# Design review: a nanobody against a DUF6455 domain-containing protein

The target was a DUF6455 domain-containing protein from Alphaproteobacteria.

Target sequence: MRWIDRLNERAELMGRMMETIGALNAAPHGMLAASELRLAAHRCLNCRQAEECLSWLDTHAGGADAAPDLCPNAALFADWKTRL

Starting nanobody, numbered sequentially along the chain: QVQLVESGGGSVQAGGSLRLSCAASGYTALIANMAWFRQAPGKGDERVAVIALIFDATNYADSVKGRFTISQDNAKNTVYLQMNSLKPEDTALYYCASLSLGSPPDDYDNWGQGTQVTVSS

All structures were computer models, and all binding outcomes were predicted from them rather than measured.

## Step 1. Ala29 to Phe, Phe55 to Trp and Leu101 to Ile

Introducing Ala29 to Phe, Phe55 to Trp and Leu101 to Ile lowered predicted binding relative to the starting design, the initial reference. Ala29 in CDR1 had grazed target Pro28, His29 and Leu37. Phe55 in CDR2 had rested against target Leu7, Ala41 and Leu45, and Leu101 in CDR3 against Ala11, Met14, Gly15 and Met18. The variant could not be placed reliably on the target, and no single replacement could be blamed. None was kept.

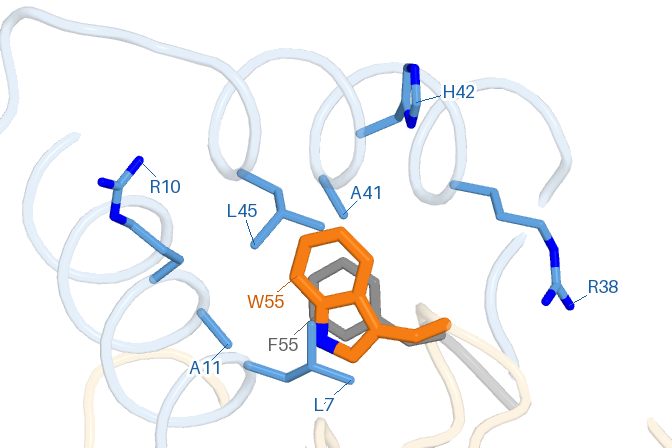
Phe55 to Trp near target Leu7, Ala41 and Leu45, with the old side chain gray, the new one orange and target residues blue. The close-ups each come from a single predicted structure, whose polar contacts are dashed; the text counts only contacts that most of the models share.

## Step 2. Leu101 to Ser

Leu101 to Ser, within the binder's CDR3, was predicted to disfavor binding and was dropped. No dependable complex emerged. Leucine had covered a nonpolar stretch of target helix, where the small Ala11 and Gly15 left room beside Met14 and Met18. A short, polar serine probably could not fill that space.

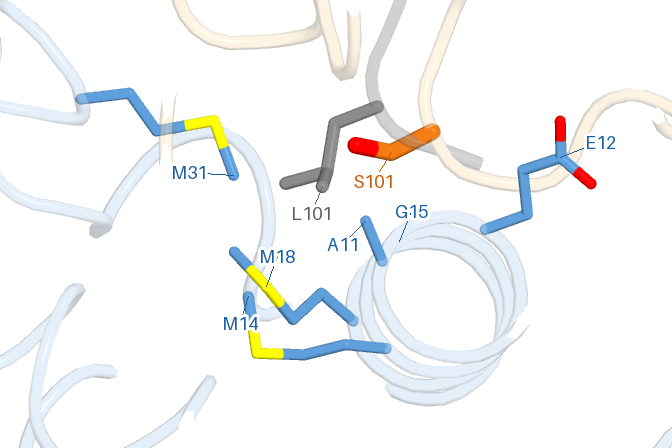
Leu101 to Ser, with target Ala11, Met14, Gly15 and Met18.

## Step 3. Gly102 to Arg

Gly102 to Arg seemed to diminish predicted affinity, so the reference stood. This CDR3 glycine had skimmed target Ala11, Glu12, Gly15 and Arg16. Arginine might in principle have paired with Glu12, but the binding arrangement became uncertain, suggesting too little room for a side chain.

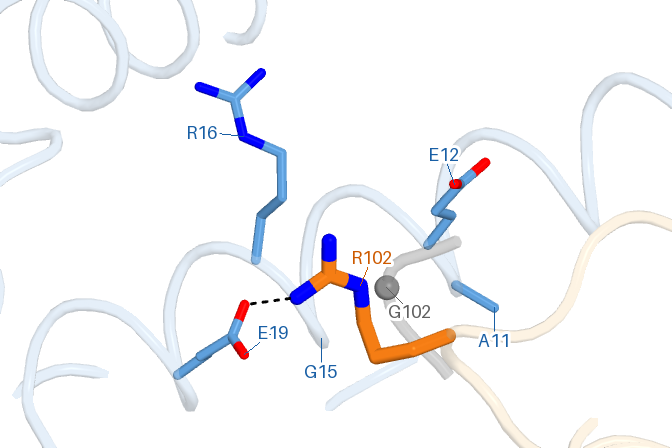
Gly102 to Arg, with target Ala11, Glu12, Gly15 and Arg16.

## Step 4. Gly102 to Asn

Introducing Gly102 to Asn lowered predicted binding, and glycine stayed. Although smaller than arginine and uncharged, asparagine also left the binder without a reliable placement. Charge alone therefore seemed an unlikely explanation. The loop may have needed glycine's small size or backbone freedom to lie along the target helix.

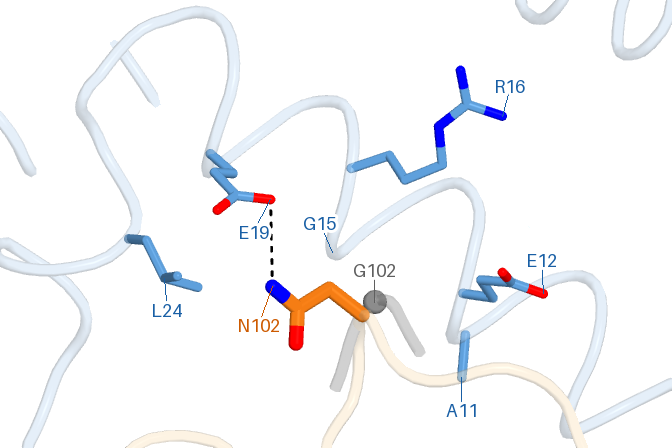
Gly102 to Asn, with target Glu12, Gly15, Arg16 and Leu24.

## Step 5. Ser103 to Gln

Ser103 to Gln in CDR3 had a roughly neutral influence on predicted binding and was not adopted. Both residues only brushed target Glu12, although the binder's neighboring Pro104 now leaned on that glutamate. Position 103 appeared peripheral enough to accept a longer polar side chain without benefiting from it.

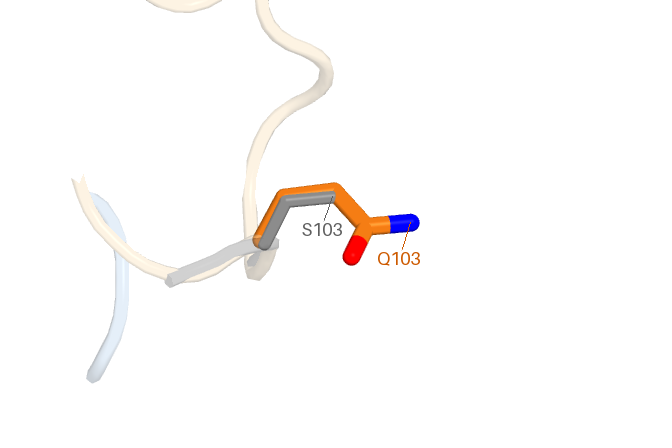
Ser103 to Gln, with no target residue near enough to be drawn.

## Step 6. Ile54 to Leu

Ile54 to Leu greatly enhanced predicted affinity, and the variant became the reference. Ile54 in CDR2 had lain against target Leu37, Arg38 and Ala41, with a backbone hydrogen bond to Arg38. Leucine retained Leu37 and Ala41, while Arg38 formed a hydrogen bond with the binder's framework Asn74 instead.

The two side chains are equal in size, but leucine branches farther from the backbone, which may have seated it better on this helix. The contact changes alone did not explain so large a gain.

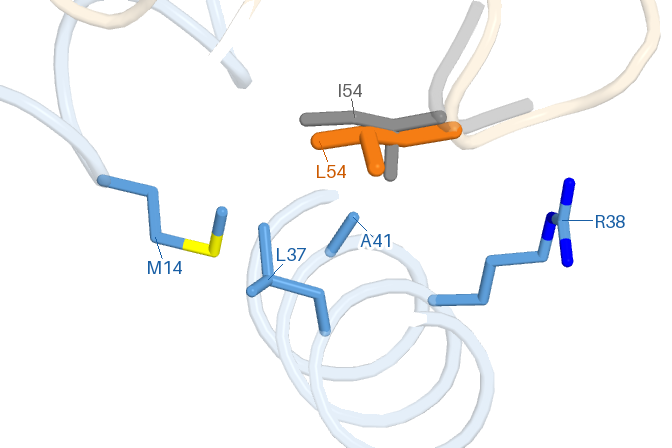
Ile54 to Leu, with target Met14, Leu37, Arg38 and Ala41.

## Step 7. Leu101 to Glu

Introducing Leu101 to Glu sharply lowered predicted binding against the new reference and was rejected. The model no longer settled on a credible complex. Glutamate had more reach than serine, but burying a carboxylate against target Met14, Gly15 and Met18 would probably have cost it its surrounding water with little in return.

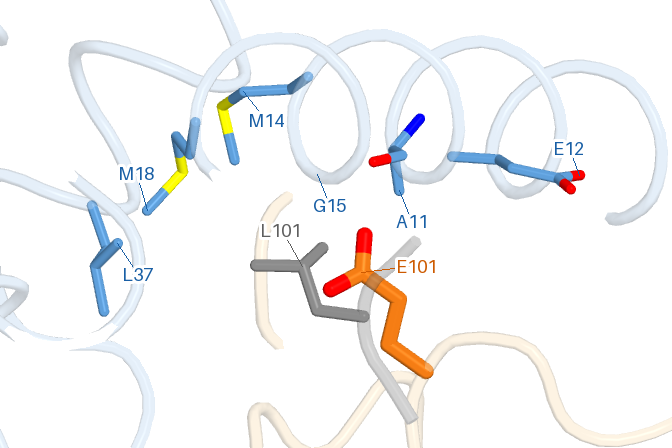
Leu101 to Glu, with target Ala11, Glu12, Met14, Gly15 and Met18.

## Step 8. Asn33 to Lys

Asn33 to Lys, in the binder's CDR1, strongly disfavored binding in the prediction and was discarded. Asn33 had formed a hydrogen bond with target Asn8, whereas the lysine variant had no trustworthy placement. A short amide can both donate and accept hydrogen bonds, and a long, charged donor was probably a poor substitute here.

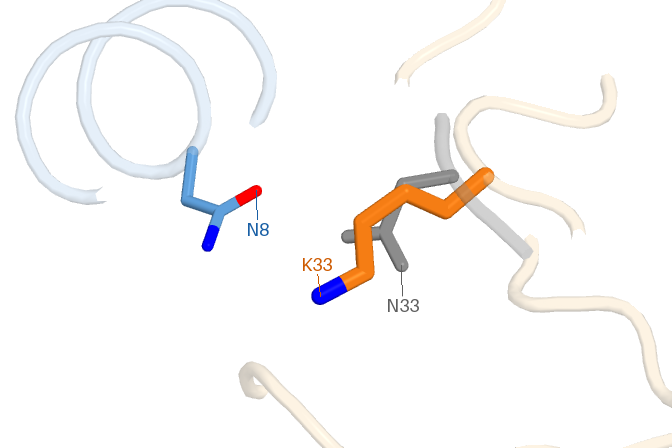
Asn33 to Lys, with target Asn8.

## Step 9. Leu30 to Met, Leu54 to Gln and Ala57 to Trp

Together, Leu30 to Met, Leu54 to Gln and Ala57 to Trp greatly diminished predicted affinity, and none was carried forward. Met30 in CDR1 preserved the contact with target Leu24. Gln54 kept target Leu37 and Ala41 and added Ala33. In CDR2, where Ala57 had grazed target Ile4 and Leu7, tryptophan pressed against both and against Trp3.

Elsewhere, binder Met34, Asn74 and Asn77 engaged target Leu32, but Ala52 lost target Leu7 and Asn59 lost Arg2 and Ile4. A polar amide on a nonpolar patch or crowding by tryptophan could have been responsible, but the effects could not be separated.

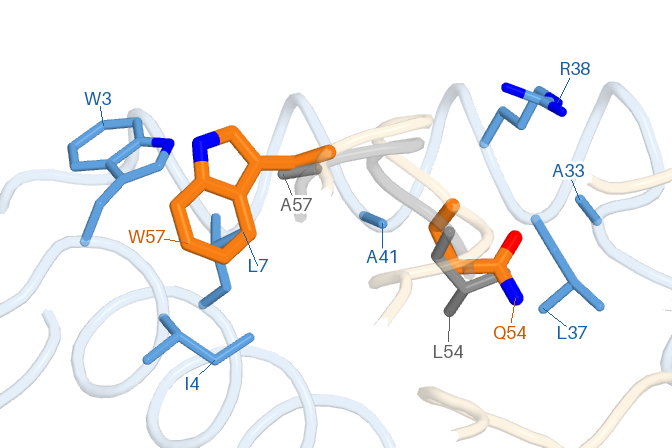
Leu54 to Gln and Ala57 to Trp, with target Trp3, Ile4, Leu7, Ala33, Leu37 and Ala41.

## Step 10. Phe55 to Tyr

Introducing Phe55 to Tyr left predicted binding essentially intact, and the reference was unchanged. Tyrosine preserved the ring's contacts with target Leu7, Ala41, His42 and Leu45 and added a hydrogen bond to the Ala41 backbone. Binder Asn74 lost its bond to target Arg38. The new bond may only have repaid that loss or the cost of burying a hydroxyl.

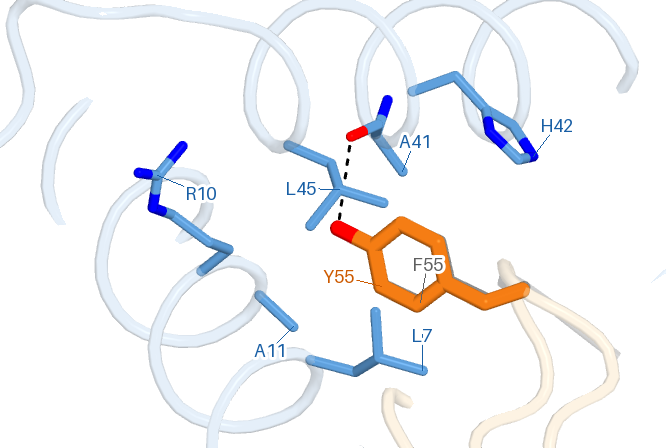
Phe55 to Tyr, with target Leu7, Ala41, His42 and Leu45.

## Step 11. Ala57 to Ile

Ala57 to Ile in CDR2 was computed to disfavor binding, so alanine remained. Light contact with target Ile4 and Leu7 gave way to firmer contact with Leu7 alone. That did not account for the decline, though a bulky branched residue may have disturbed the loop carrying Leu54 and Phe55.

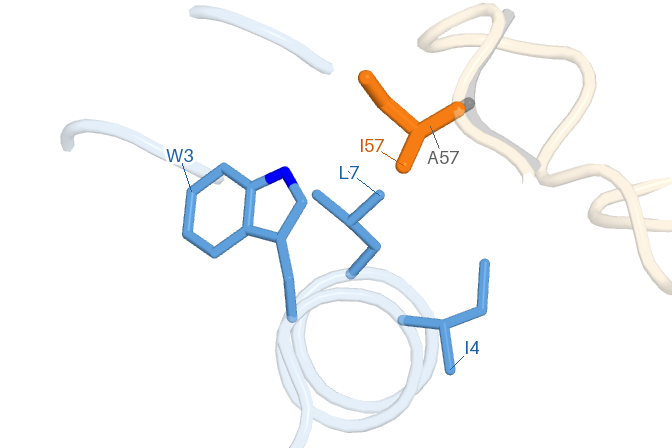
Ala57 to Ile, with target Trp3, Ile4 and Leu7.

## Step 12. Asn59 to Trp

Asn59 to Trp seemed to diminish predicted affinity and was set aside. This CDR2 asparagine had touched target Ile4 and hydrogen-bonded to Arg2. Tryptophan kept Ile4 and reached Met1 but gave up the bond. Binder Ala57 and Leu99 gained target Trp3 and Asn8, respectively, while Ala52 lost Leu7 and Asn74 lost Arg38. The large ring apparently shifted the fit around the target's N-terminus.

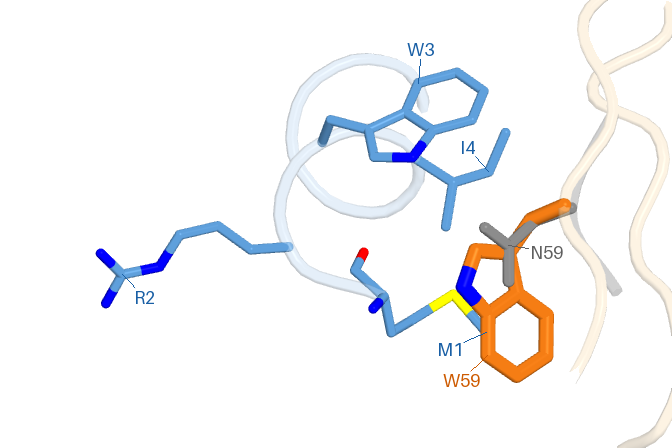
Asn59 to Trp, with target Met1, Arg2, Trp3 and Ile4.

## Step 13. Thr58 to Leu

Introducing Thr58 to Leu lowered predicted binding and was not pursued. Thr58 in CDR2 had only a glancing contact with target Ile4, and leucine merely brushed Trp3 as well. Binder Asp56 gained a salt bridge with target Arg38, Asn74 exchanged Arg38 for Leu32, and Ala52 again lost Leu7. The effect was probably indirect, through the loop's position.

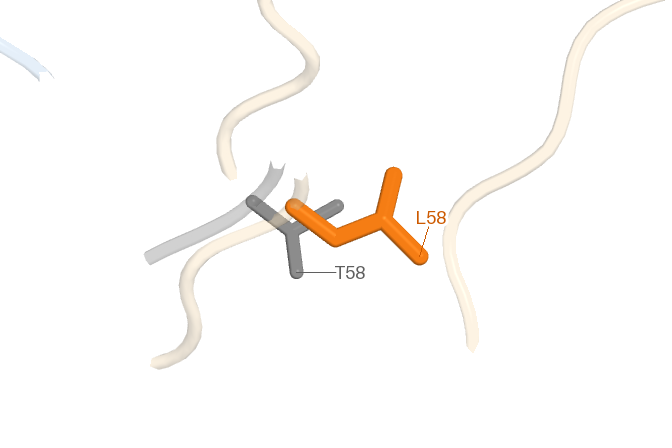
Thr58 to Leu, with no target residue within drawing range.

## Step 14. Ala52 to Leu, Ser103 to Gly and Pro105 to Ala

The combination of Ala52 to Leu, Ser103 to Gly and Pro105 to Ala favored predicted binding, and all three entered the reference. In CDR2, Ala52 had reached only target Leu7, whereas leucine also covered Ile4 and Asn8. In CDR3, Gly103 still grazed target Glu12, and Ala105 kept proline's contact with Asn8 but not Glu9.

Target Arg2 lost its hydrogen bond with binder Asn59, but also its unfavorable proximity to the like-charged binder Arg47. Fuller nonpolar coverage, less repulsion and a more flexible CDR3 were all plausible contributors, and no replacement was tested alone.

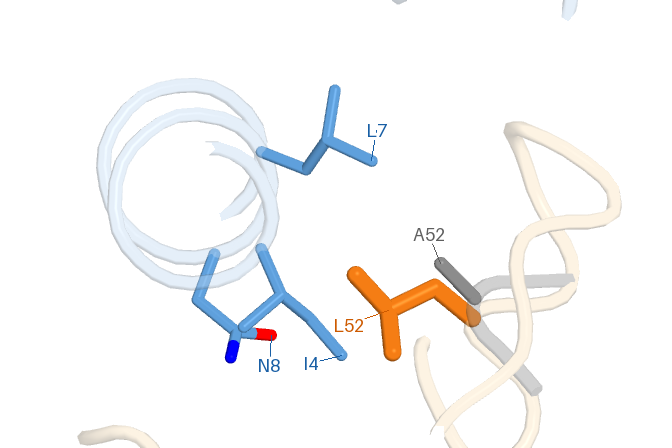
Ala52 to Leu, with target Ile4, Leu7 and Asn8.

## Step 15. Leu54 to Thr

Leu54 to Thr greatly diminished predicted affinity, so leucine was retained. In this reference it had nestled against target Leu37, Arg38 and Ala41, but with threonine the complex could not be modeled reliably. Threonine is shorter, more polar and, like isoleucine, branched beside the backbone, which supported the inference that this patch preferred both leucine's shape and its hydrophobicity.

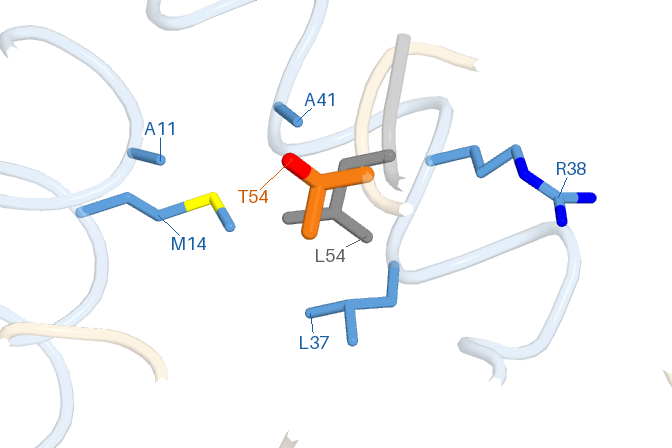
Leu54 to Thr, with target Met14, Leu37, Arg38 and Ala41.

## Step 16. Gly102 to Val

Introducing Gly102 to Val lowered predicted binding by a wide margin and was rejected. Valine made firm contact with target Gly15 and Leu24, and binder Leu30 also met Leu24, but Ala105 lost target Asn8. Charged, polar and nonpolar replacements had now all fared worse than glycine, suggesting that a side chain here displaced CDR3 even when it found contacts of its own.

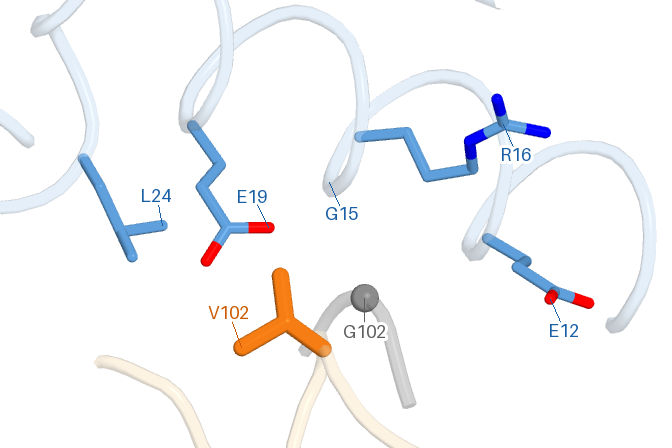
Gly102 to Val, with target Glu12, Gly15, Arg16 and Leu24.

## Step 17. Leu99 to Thr

Leu99 to Thr in CDR3 favored predicted binding, and the variant became the reference. Neither residue made lasting contact with the target. The change appeared in CDR1, where binder Tyr27 settled against target Asn25 and His29 and hydrogen-bonded to the Asn25 backbone. The smaller residue may have let the loops adjust, although the contacts did not show how.

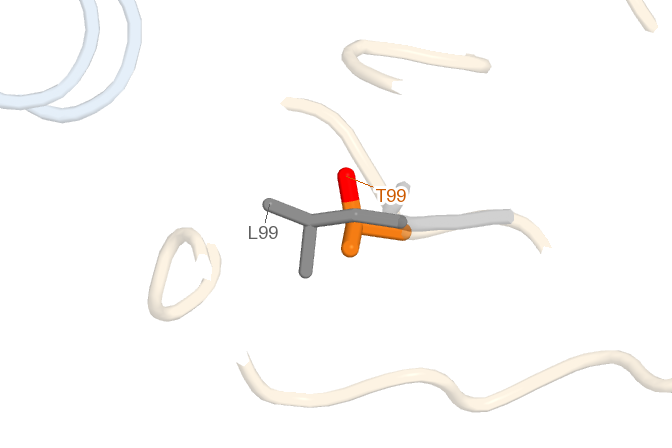
Leu99 to Thr, with no target residue close enough to appear.

## Step 18. Phe55 to Tyr

Phe55 to Tyr, repeated on the current reference, seemed to diminish predicted affinity and was not kept. Tyrosine again bonded to the target's Ala41 backbone and retained Leu7 and Leu45, but this time lost His42. Binder Leu53 gained a backbone hydrogen bond to target Arg38, while Asn74 lost its main-chain pairing with Leu32. The contrast with step 10 suggested that the hydroxyl's cost depended on the surrounding fit.

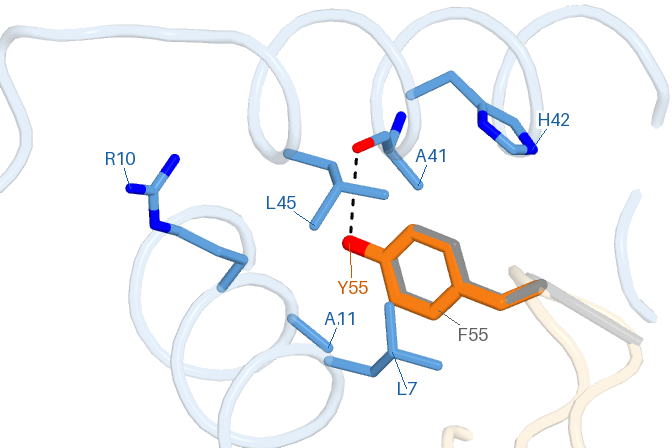
Phe55 to Tyr, with target Leu7, Ala41, His42 and Leu45.

## Step 19. Leu101 to Lys

Introducing Leu101 to Lys steeply lowered predicted binding, and the reference stood. Leucine had rested on target Met14, Gly15 and Met18, while lysine yielded no convincing complex. Together with serine and glutamate, this pointed to a site that needed nonpolar bulk and tolerated neither charge.

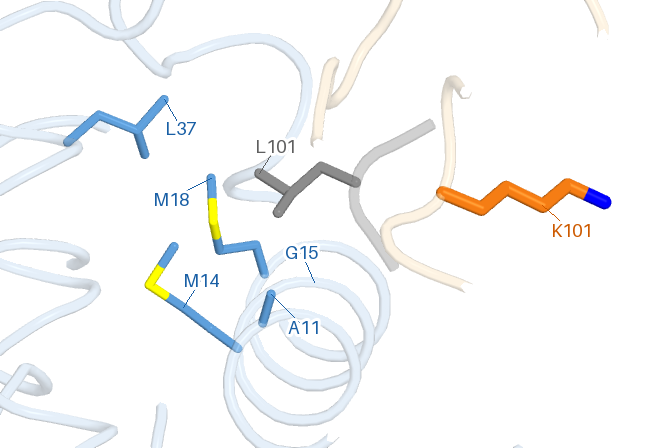
Leu101 to Lys, with target Ala11, Met14, Gly15 and Met18.

## The final design

The best design overall was the reference from step 17, carrying Ala52 to Leu, Ile54 to Leu, Leu99 to Thr, Ser103 to Gly and Pro105 to Ala. Its predicted binding was far better than that of the starting nanobody, and its interface was modeled with confidence.

Final sequence: QVQLVESGGGSVQAGGSLRLSCAASGYTALIANMAWFRQAPGKGDERVAVILLLFDATNYADSVKGRFTISQDNAKNTVYLQMNSLKPEDTALYYCASTSLGGPADDYDNWGQGTQVTVSS

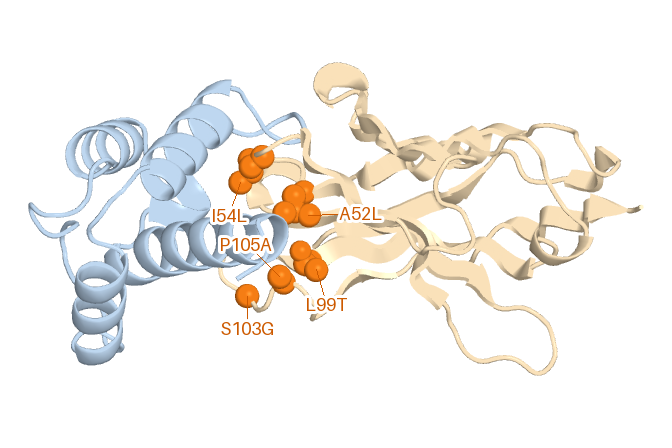
The final complex, with the target pale blue, the binder pale orange and side chains that differ from the start as orange spheres.

## What the target wants from a binder

The predictions favored well-fitted nonpolar side chains on the target's helices. On the binder, that meant leucine at 101 against Met14, Gly15 and Met18, leucine at 54 against Ala33, Leu37, Arg38 and Ala41, and phenylalanine at 55 against Leu7, Ala41, His42 and Leu45. Leucine at 52 covered Ile4, Leu7 and Asn8, though it was favored only jointly with Gly103 and Ala105.

Around these, the models preferred glycine at binder position 102, asparagine at 33 to pair with target Asn8, and threonine at 99, which accompanied closer contact between binder Tyr27 and target Asn25 and His29. Binder Ile31, Met34, Asn74 and Asn77 met the target loop around Leu32, but were never varied.

The predictions argued against polar or charged residues at binder position 101, threonine at 54, lysine at 33, any side chain tried at 102 and added bulk at 57 to 59. Tyrosine at 55 was neutral at best. Extra contacts often accompanied weaker predicted binding, so the models favored additions only where the existing fit could accommodate them.